Student: A lone histidine sits among the target residues at this site, on an LprI family lysozyme inhibitor from Pseudomonadota. The binder is an 80-residue minibinder.

The target sequence is: MKRLLWLLLMASSSSMALDCNNATTTLDMNECAAQEQQVVEARLNEVYRNVMKHLEGNEDHYPEVRAKLLEGQRAWIKFREADCEAQYILHQDGTMRNLVHIGCMQSHAEQRIKSLQAFIGSD

The starting binder is: SEEELEAARRRVRRMMLEMMRQQGYSEDIIRRMMEYYNSPEGRELFEMFFNDLGQISPMEVYAFMIVMRNRLGITPEELQ

Predicted complex (target, then binder):
Amino acid sequence: MKRLLWLLLMASSSSMALDCNNATTTLDMNECAAQEQQVVEARLNEVYRNVMKHLEGNEDHYPEVRAKLLEGQRAWIKFREADCEAQYILHQDGTMRNLVHIGCMQSHAEQRIKSLQAFIGSD
Amino acid sequence: SEEELEAARRRVRRMMLEMMRQQGYSEDIIRRMMEYYNSPEGRELFEMFFNDLGQISPMEVYAFMIVMRNRLGITPEELQ
Repeated sequence: MKRLLWLLLMASSSSMALDCNNATTTLDMNECAAQEQQVVEARLNEVYRNVMKHLEGNEDHYPEVRAKLLEGQRAWIKFREADCEAQYILHQDGTMRNLVHIGCMQSHAEQRIKSLQAFIGSD
Repeated sequence: SEEELEAARRRVRRMMLEMMRQQGYSEDIIRRMMEYYNSPEGRELFEMFFNDLGQISPMEVYAFMIVMRNRLGITPEELQ
């Protein structure tokens, strides 16, 4: 009886199978947005690696470009963290505050991707 | 107030359209997003998401668009 009831509760917990096409609770919406954010962060990291690899070429000024780009990337990470924390605090009384933070992080990442791509697609 | 709600929905609609075009969304994706926004399900999501219709920030609109994309099954790869 207790073992069967426990198994039934665990089976009910299998509703953790997230369906992002029908995320109706705030918790599920947050998780779906977080999953999308992970994809965007992976894309950002890929773009950064590709730009740094491009700058391993034979141009005399590329070592200094790489050094400044690394410095810029580290500064940008700190800037994004602070900016998105400010957005979170600004909206802390709202039901959707976690989605605001996730959206802020993603928005900055998408903008950074575009600016990084200019290093390899520039004239 | 229904007037306030409709005014807020018009503002958010304009903000979303501008954001999608600046992000390079295809016309097909923009159409699907706006069809959802205009649907009963999209209106319900709007009313749940936006608590203060007088103070809707661009970051809140961006986050709202994430939820809509997830409900439509639009992946970040499809936006590239």

How do they meet?

Tutor: Mainly through the binder's fourth helix, which lies against target helices, with help from its third. All structures and outcomes here are computed predictions, untested by experiment. Each variant edits the baseline, the best binder so far, and is compared with it.

Student: What does Asn70→Glu do in helix 4?

Tutor: It is predicted to impair binding. Asn70 rests against target Cys32, whereas the variant has no reliable placement. A negative charge may be unwelcome so near the target's Glu36.

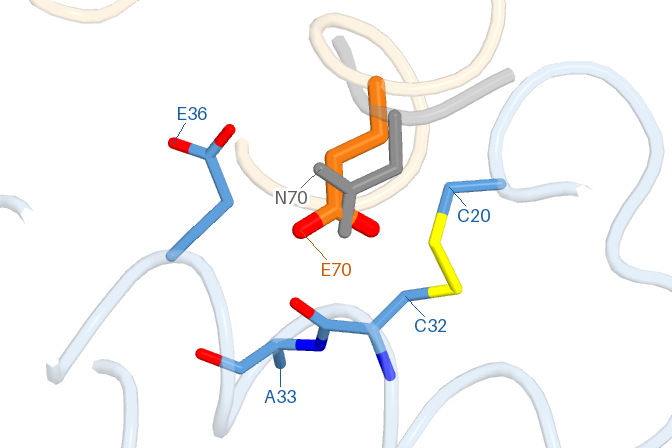
Asn70→Glu, with the old side chain gray, the new one orange, and target Cys20, Cys32, Ala33 and Glu36 blue. Only one of the repeated predictions is pictured each time, with dashes for its possible hydrogen bonds; a bond that most other predictions lack is treated as absent in the text.

Student: And Arg71→Tyr in that helix, with Gly73→Glu in the following loop?

Tutor: The pair is computed to be unfavorable. Arg71 hydrogen-bonds to target Asn21 and the Ala23 backbone, while Gly73 only grazes Asn21. The variant's position is uncertain, so contacts cannot show which edit matters.

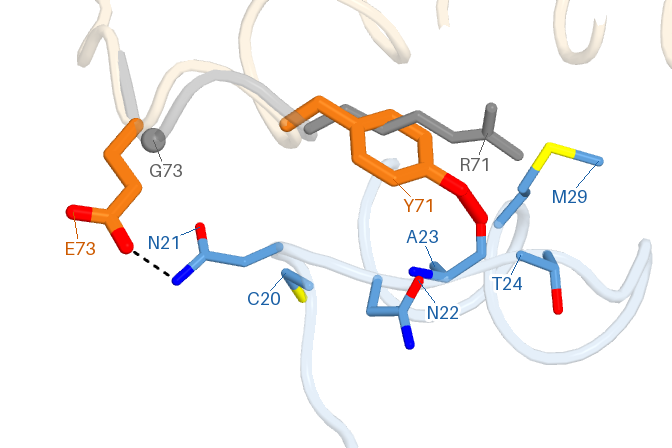
Arg71→Tyr and Gly73→Glu beside target Asn21, Ala23 and Thr24.

Student: What about Phe49→Tyr in helix 3, with Glu77→Gln in the tail?

Tutor: Binding is predicted to diminish. Phe49 nestles against target Met96 and Leu99, and Glu77 brushes Val39. No dependable complex emerges afterward, perhaps because a hydroxyl suits that greasy patch poorly.

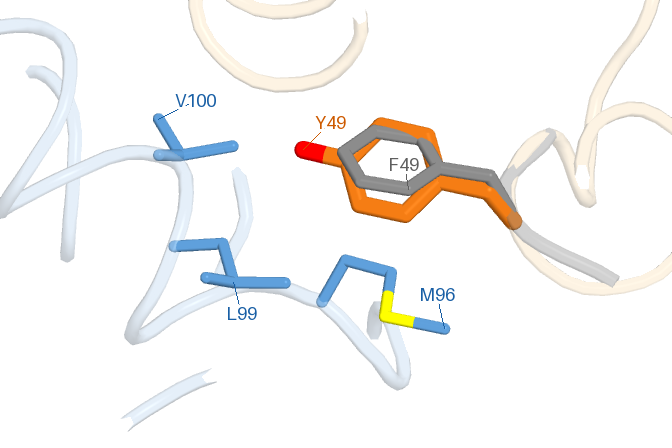
Phe49→Tyr, overlaid on the baseline pose, with target Met96, Leu99 and Val100.

Student: How does Asn70→Leu fare?

Tutor: It is predicted to improve binding and becomes the baseline. Leucine keeps the contact with target Cys32, reaches Ala33, and hydrogen-bonds through its backbone to Asn21. Binder Gln80 also settles against target Arg43. A nonpolar side chain probably matches the cysteine and alanine surface better than an amide does.

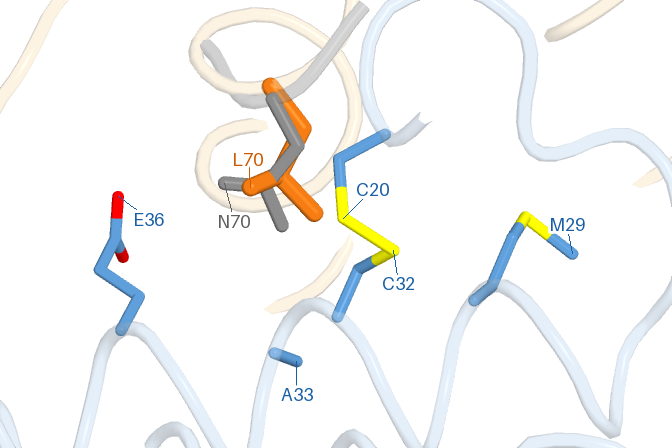
Asn70→Leu with target Met29, Cys32, Ala33 and Glu36.

Student: What of Phe49→Tyr with Arg69→Trp in helix 4?

Tutor: That is computed to be strongly unfavorable. Arg69 forms a salt bridge with target Glu36 and a hydrogen bond to Gln106. The variant cannot be placed with confidence. Tryptophan lacks the charge for that bridge, though the edit at Phe49 may contribute too.

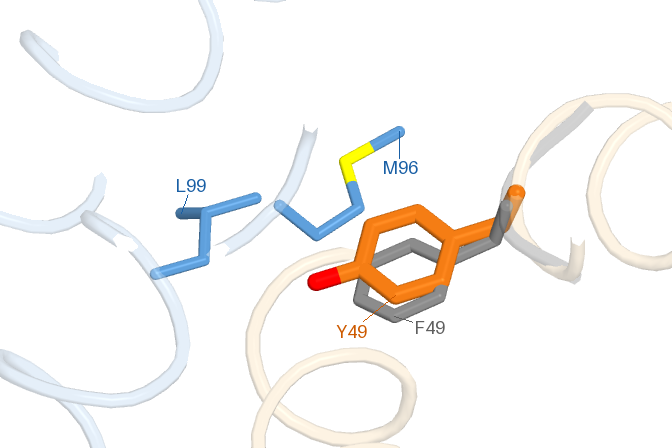
Phe49→Tyr, superimposed on the baseline pose, near target Met96 and Leu99.

Student: And Gln23→Ser in helix 1, with Tyr62→Phe in helix 4?

Tutor: Together they are predicted to diminish binding. Gln23's backbone hydrogen bond to target Lys114 gives way to a faint touch. Phe62 still lies on target Gly103 and Ser107 but loses tyrosine's contact with Gln106. Either loss could matter.

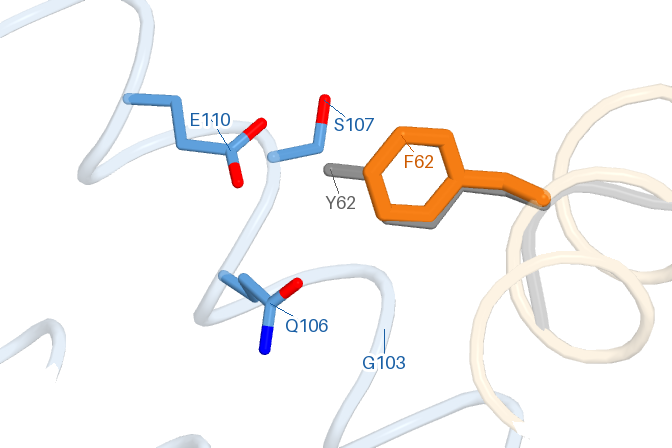
Tyr62→Phe with target Gly103, Gln106, Ser107 and Glu110.

Student: What happens with Met59→Phe and Leu70→Thr, both in helix 4?

Tutor: They are predicted to impair binding. Position 59 keeps target Gln87 and Cys104 but trades Val100 for Ser107. Thr70 retains only target Cys32, and binder Ser57 loses its hydrogen bond to the site's histidine, His91. The rigid ring may shift the helix, or threonine may cover too little surface.

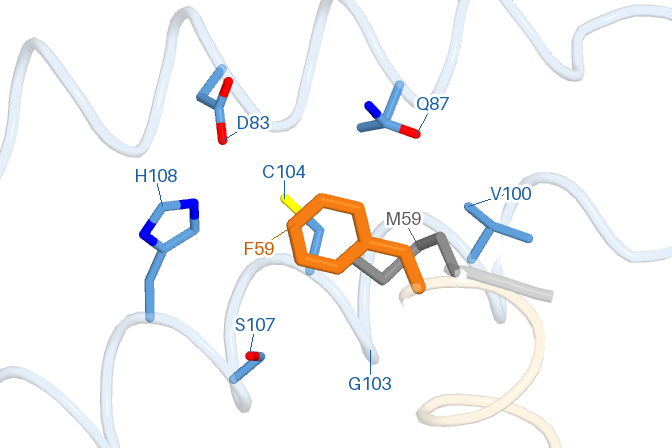
Met59→Phe among target Gln87, Val100, Cys104 and Ser107.

Student: How about Glu60→Asp and Arg69→Lys, in the same helix?

Tutor: Predicted binding diminishes sharply. In the baseline, Glu60 leans on target His91 while Arg69 engages Glu36 and Gln106, but the variant has no trustworthy arrangement. Both charges are preserved, which suggests that reach or hydrogen-bond geometry matters at one position or both.

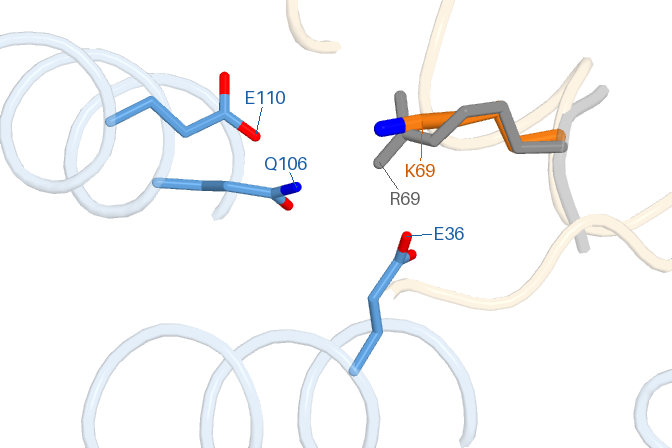
Arg69→Lys with target Glu36, Gln106 and Glu110.

Student: And Phe49→Tyr with Arg71→Asn?

Tutor: This variant is computed to be highly unfavorable. Its placement is too uncertain to describe new contacts. Asparagine may be too short for arginine's bond to the target's Ala23 backbone. Tyr49 again accompanies a setback, but it is never changed alone.

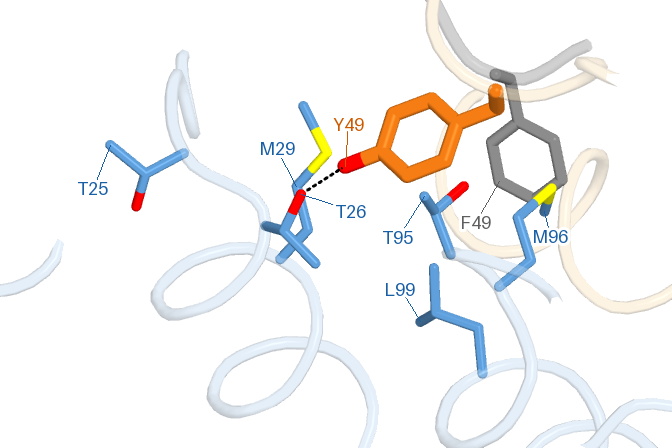
Phe49→Tyr with target Met29, Thr95, Met96 and Leu99.

Student: What about Met48→Gln in helix 3, with Arg71→His?

Tutor: The pair is predicted to boost binding, and both edits enter the baseline. Position 48 exchanges packing against target Met29 for a hydrogen bond to the Thr24 backbone. His71 keeps the bond to target Ala23, and adds packing and a backbone hydrogen bond with Asn21. Binder Met59 also gains target Gly103. Both new residues seem suited to the target loop's exposed polar groups, though their contributions cannot be separated.

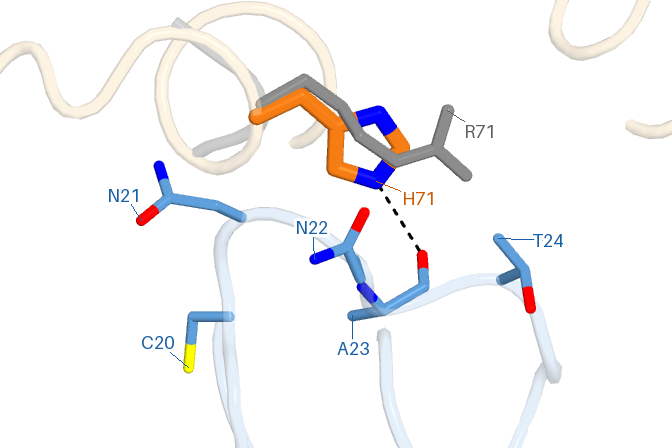
Arg71→His beside the target stretch from Cys20 to Thr24.

Student: What do Ile74→Arg and Glu77→Tyr do in the tail?

Tutor: They are predicted to impair binding severely. Position 74 skims target Glu36 either way. Tyr77 gains packing with target Val39, Val40 and Arg43 and a hydrogen bond to Glu110, and binder Ile66 reaches target Ile102. However, binder Leu70 loses target Asn21 and Ala33, and Met59 loses Gly103. The tail's new grip may unsettle helix 4.

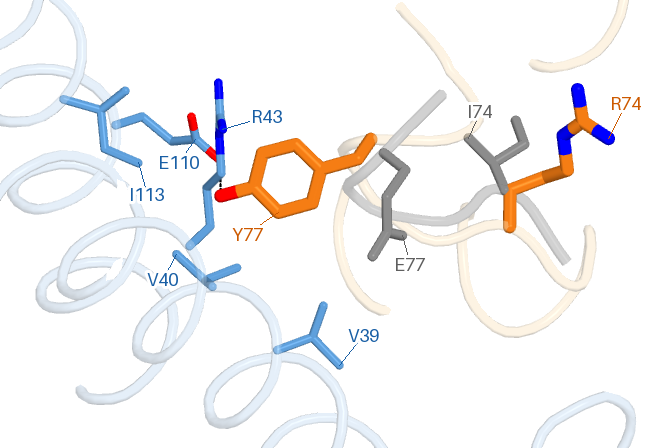
Glu77→Tyr and Ile74→Arg with target Val39, Val40, Arg43 and Glu110.

Student: And Ser57→Thr, in the loop before helix 4, with Glu60→His?

Tutor: Predicted binding is essentially unchanged, so the baseline stays. Thr57 preserves the hydrogen bond to target His91 and adds packing there, while His60 only brushes His91, Met96 and Val100. Binder His71 stops resting on target Asn21. Gains and losses may cancel.

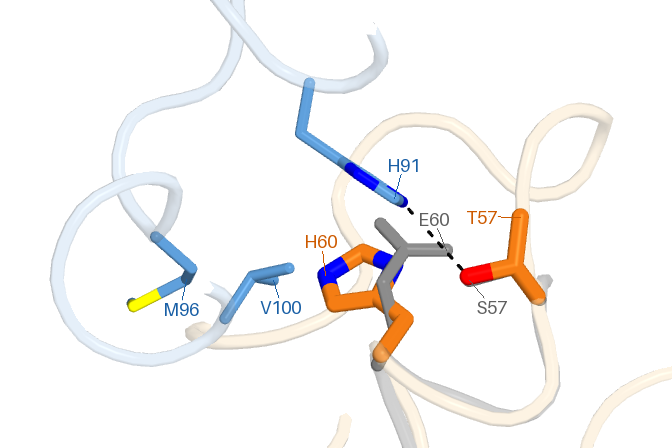
Glu60→His and Ser57→Thr with target His91, Met96 and Val100.

Student: How do Ser57→Pro and the terminal Gln80→Asn fare?

Tutor: They are computed to be very unfavorable. Proline touches target His91 but lacks serine's hydrogen bond. The shorter Asn80 hardly reaches target Arg43, which Gln80 both bonds to and lies against. Binder Met59 also loses target Gly103. Either missing hydrogen bond could contribute.

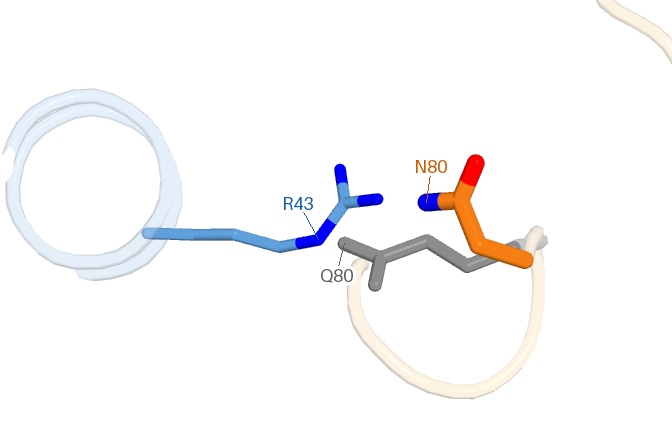
Gln80→Asn beside target Arg43.

Student: What about Leu70→Glu with Glu77→Asp?

Tutor: These edits are predicted to diminish binding greatly, and no reliable complex results. Glu77 scarcely meets target Val39, whereas Leu70 covers Cys32 and Ala33. The charge at 70 is the likelier cause, since glutamate there is also unfavorable as a single edit.

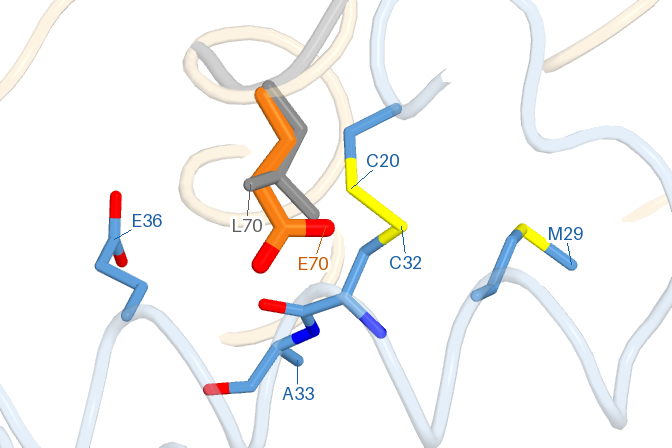
Leu70→Glu, laid onto the baseline pose, with target Cys32, Ala33 and Glu36.

Student: And Gln48→Arg with His71→Arg?

Tutor: Binding is predicted to be heavily impaired. The arginines keep the bonds to the target's Thr24 and Ala23 backbones, but binder positions 70 and 71 lose their hold on target Asn21, and Met59 loses Gly103. Long, positively charged side chains may fit this loop poorly together.

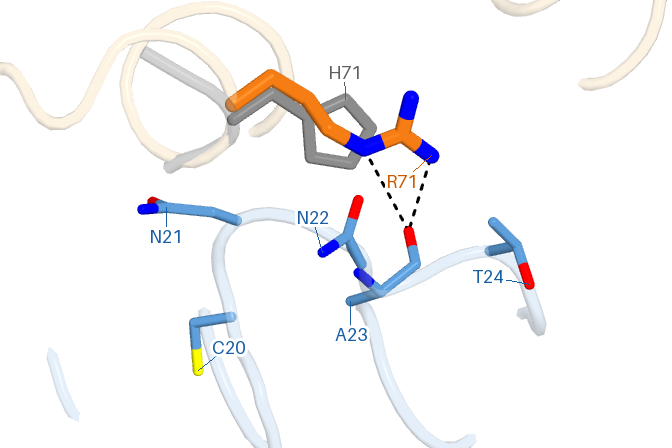
His71→Arg with target Asn21, Ala23 and Thr24.

Student: What comes of Ala7→Glu in helix 1, with Glu60→Leu?

Tutor: They are predicted to boost binding greatly, and both join the baseline. Position 7 has no lasting target contact before or after. Position 60 moves from target His91 to Met96, plausibly extending the nonpolar patch that binder Phe49 covers. That points toward leucine, although no variant isolates it.

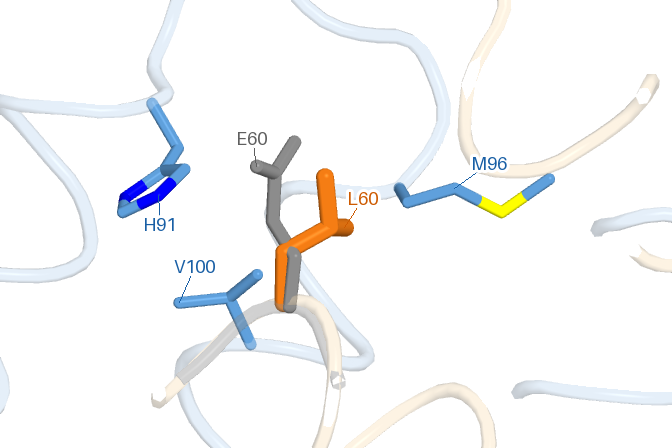
Glu60→Leu with target His91, Met96 and Val100.

Student: And Ser57→Asp?

Tutor: It is computed to be about neutral and is not kept. Aspartate maintains the hydrogen bond to target His91 and adds packing, suggesting that several small polar residues can serve here.

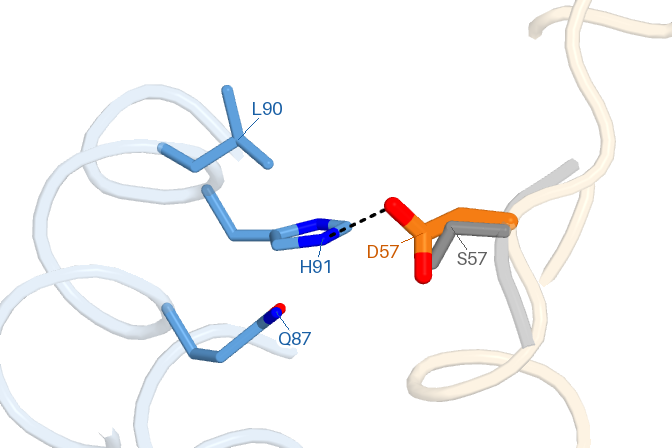
Ser57→Asp with target Gln87, Leu90 and His91.

Student: Which design comes out best overall?

Tutor: The one carrying Ala7→Glu, Met48→Gln, Glu60→Leu, Asn70→Leu and Arg71→His. Together they are predicted to improve binding greatly over the start, with a confidently modelled interface.

Its sequence is: SEEELEEARRRVRRMMLEMMRQQGYSEDIIRRMMEYYNSPEGRELFEQFFNDLGQISPMLVYAFMIVMRLHLGITPEELQ

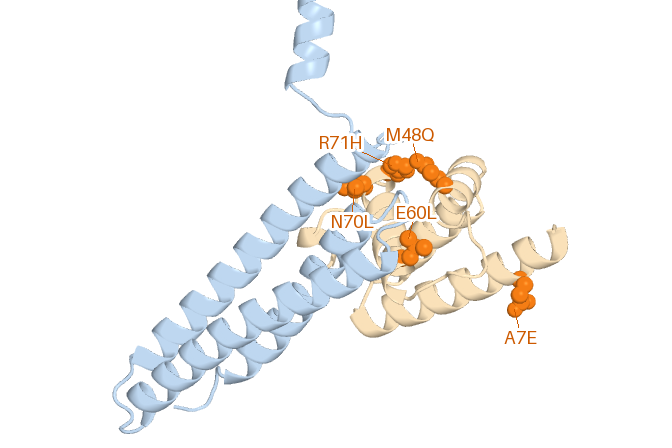
The final complex, with the target pale blue, the binder pale orange, and side chains that differ from the start as orange spheres.

Student: So what does this target want from a binder?

Tutor: The predictions favor a nonpolar center. Binder Phe49 and Leu60 meet target Met96, binder Ala63 and Val67 meet target Leu99, and binder Leu70 covers target Cys32 and Ala33. The binder's Met59 and Tyr62 lie around target Gly103.

Around that center, they favor well-fitted polar groups: Gln48 and His71 along the target loop from Asn21 to Thr24, Arg69 opposite target Glu36, and a small hydrogen-bonding residue at 57 for target His91.

They disfavor glutamate at 70 most clearly. From paired edits alone, they also argue against tyrosine at 49, proline at 57, replacing Arg69, and bulky tail residues that gain contacts while helix 4 loses others.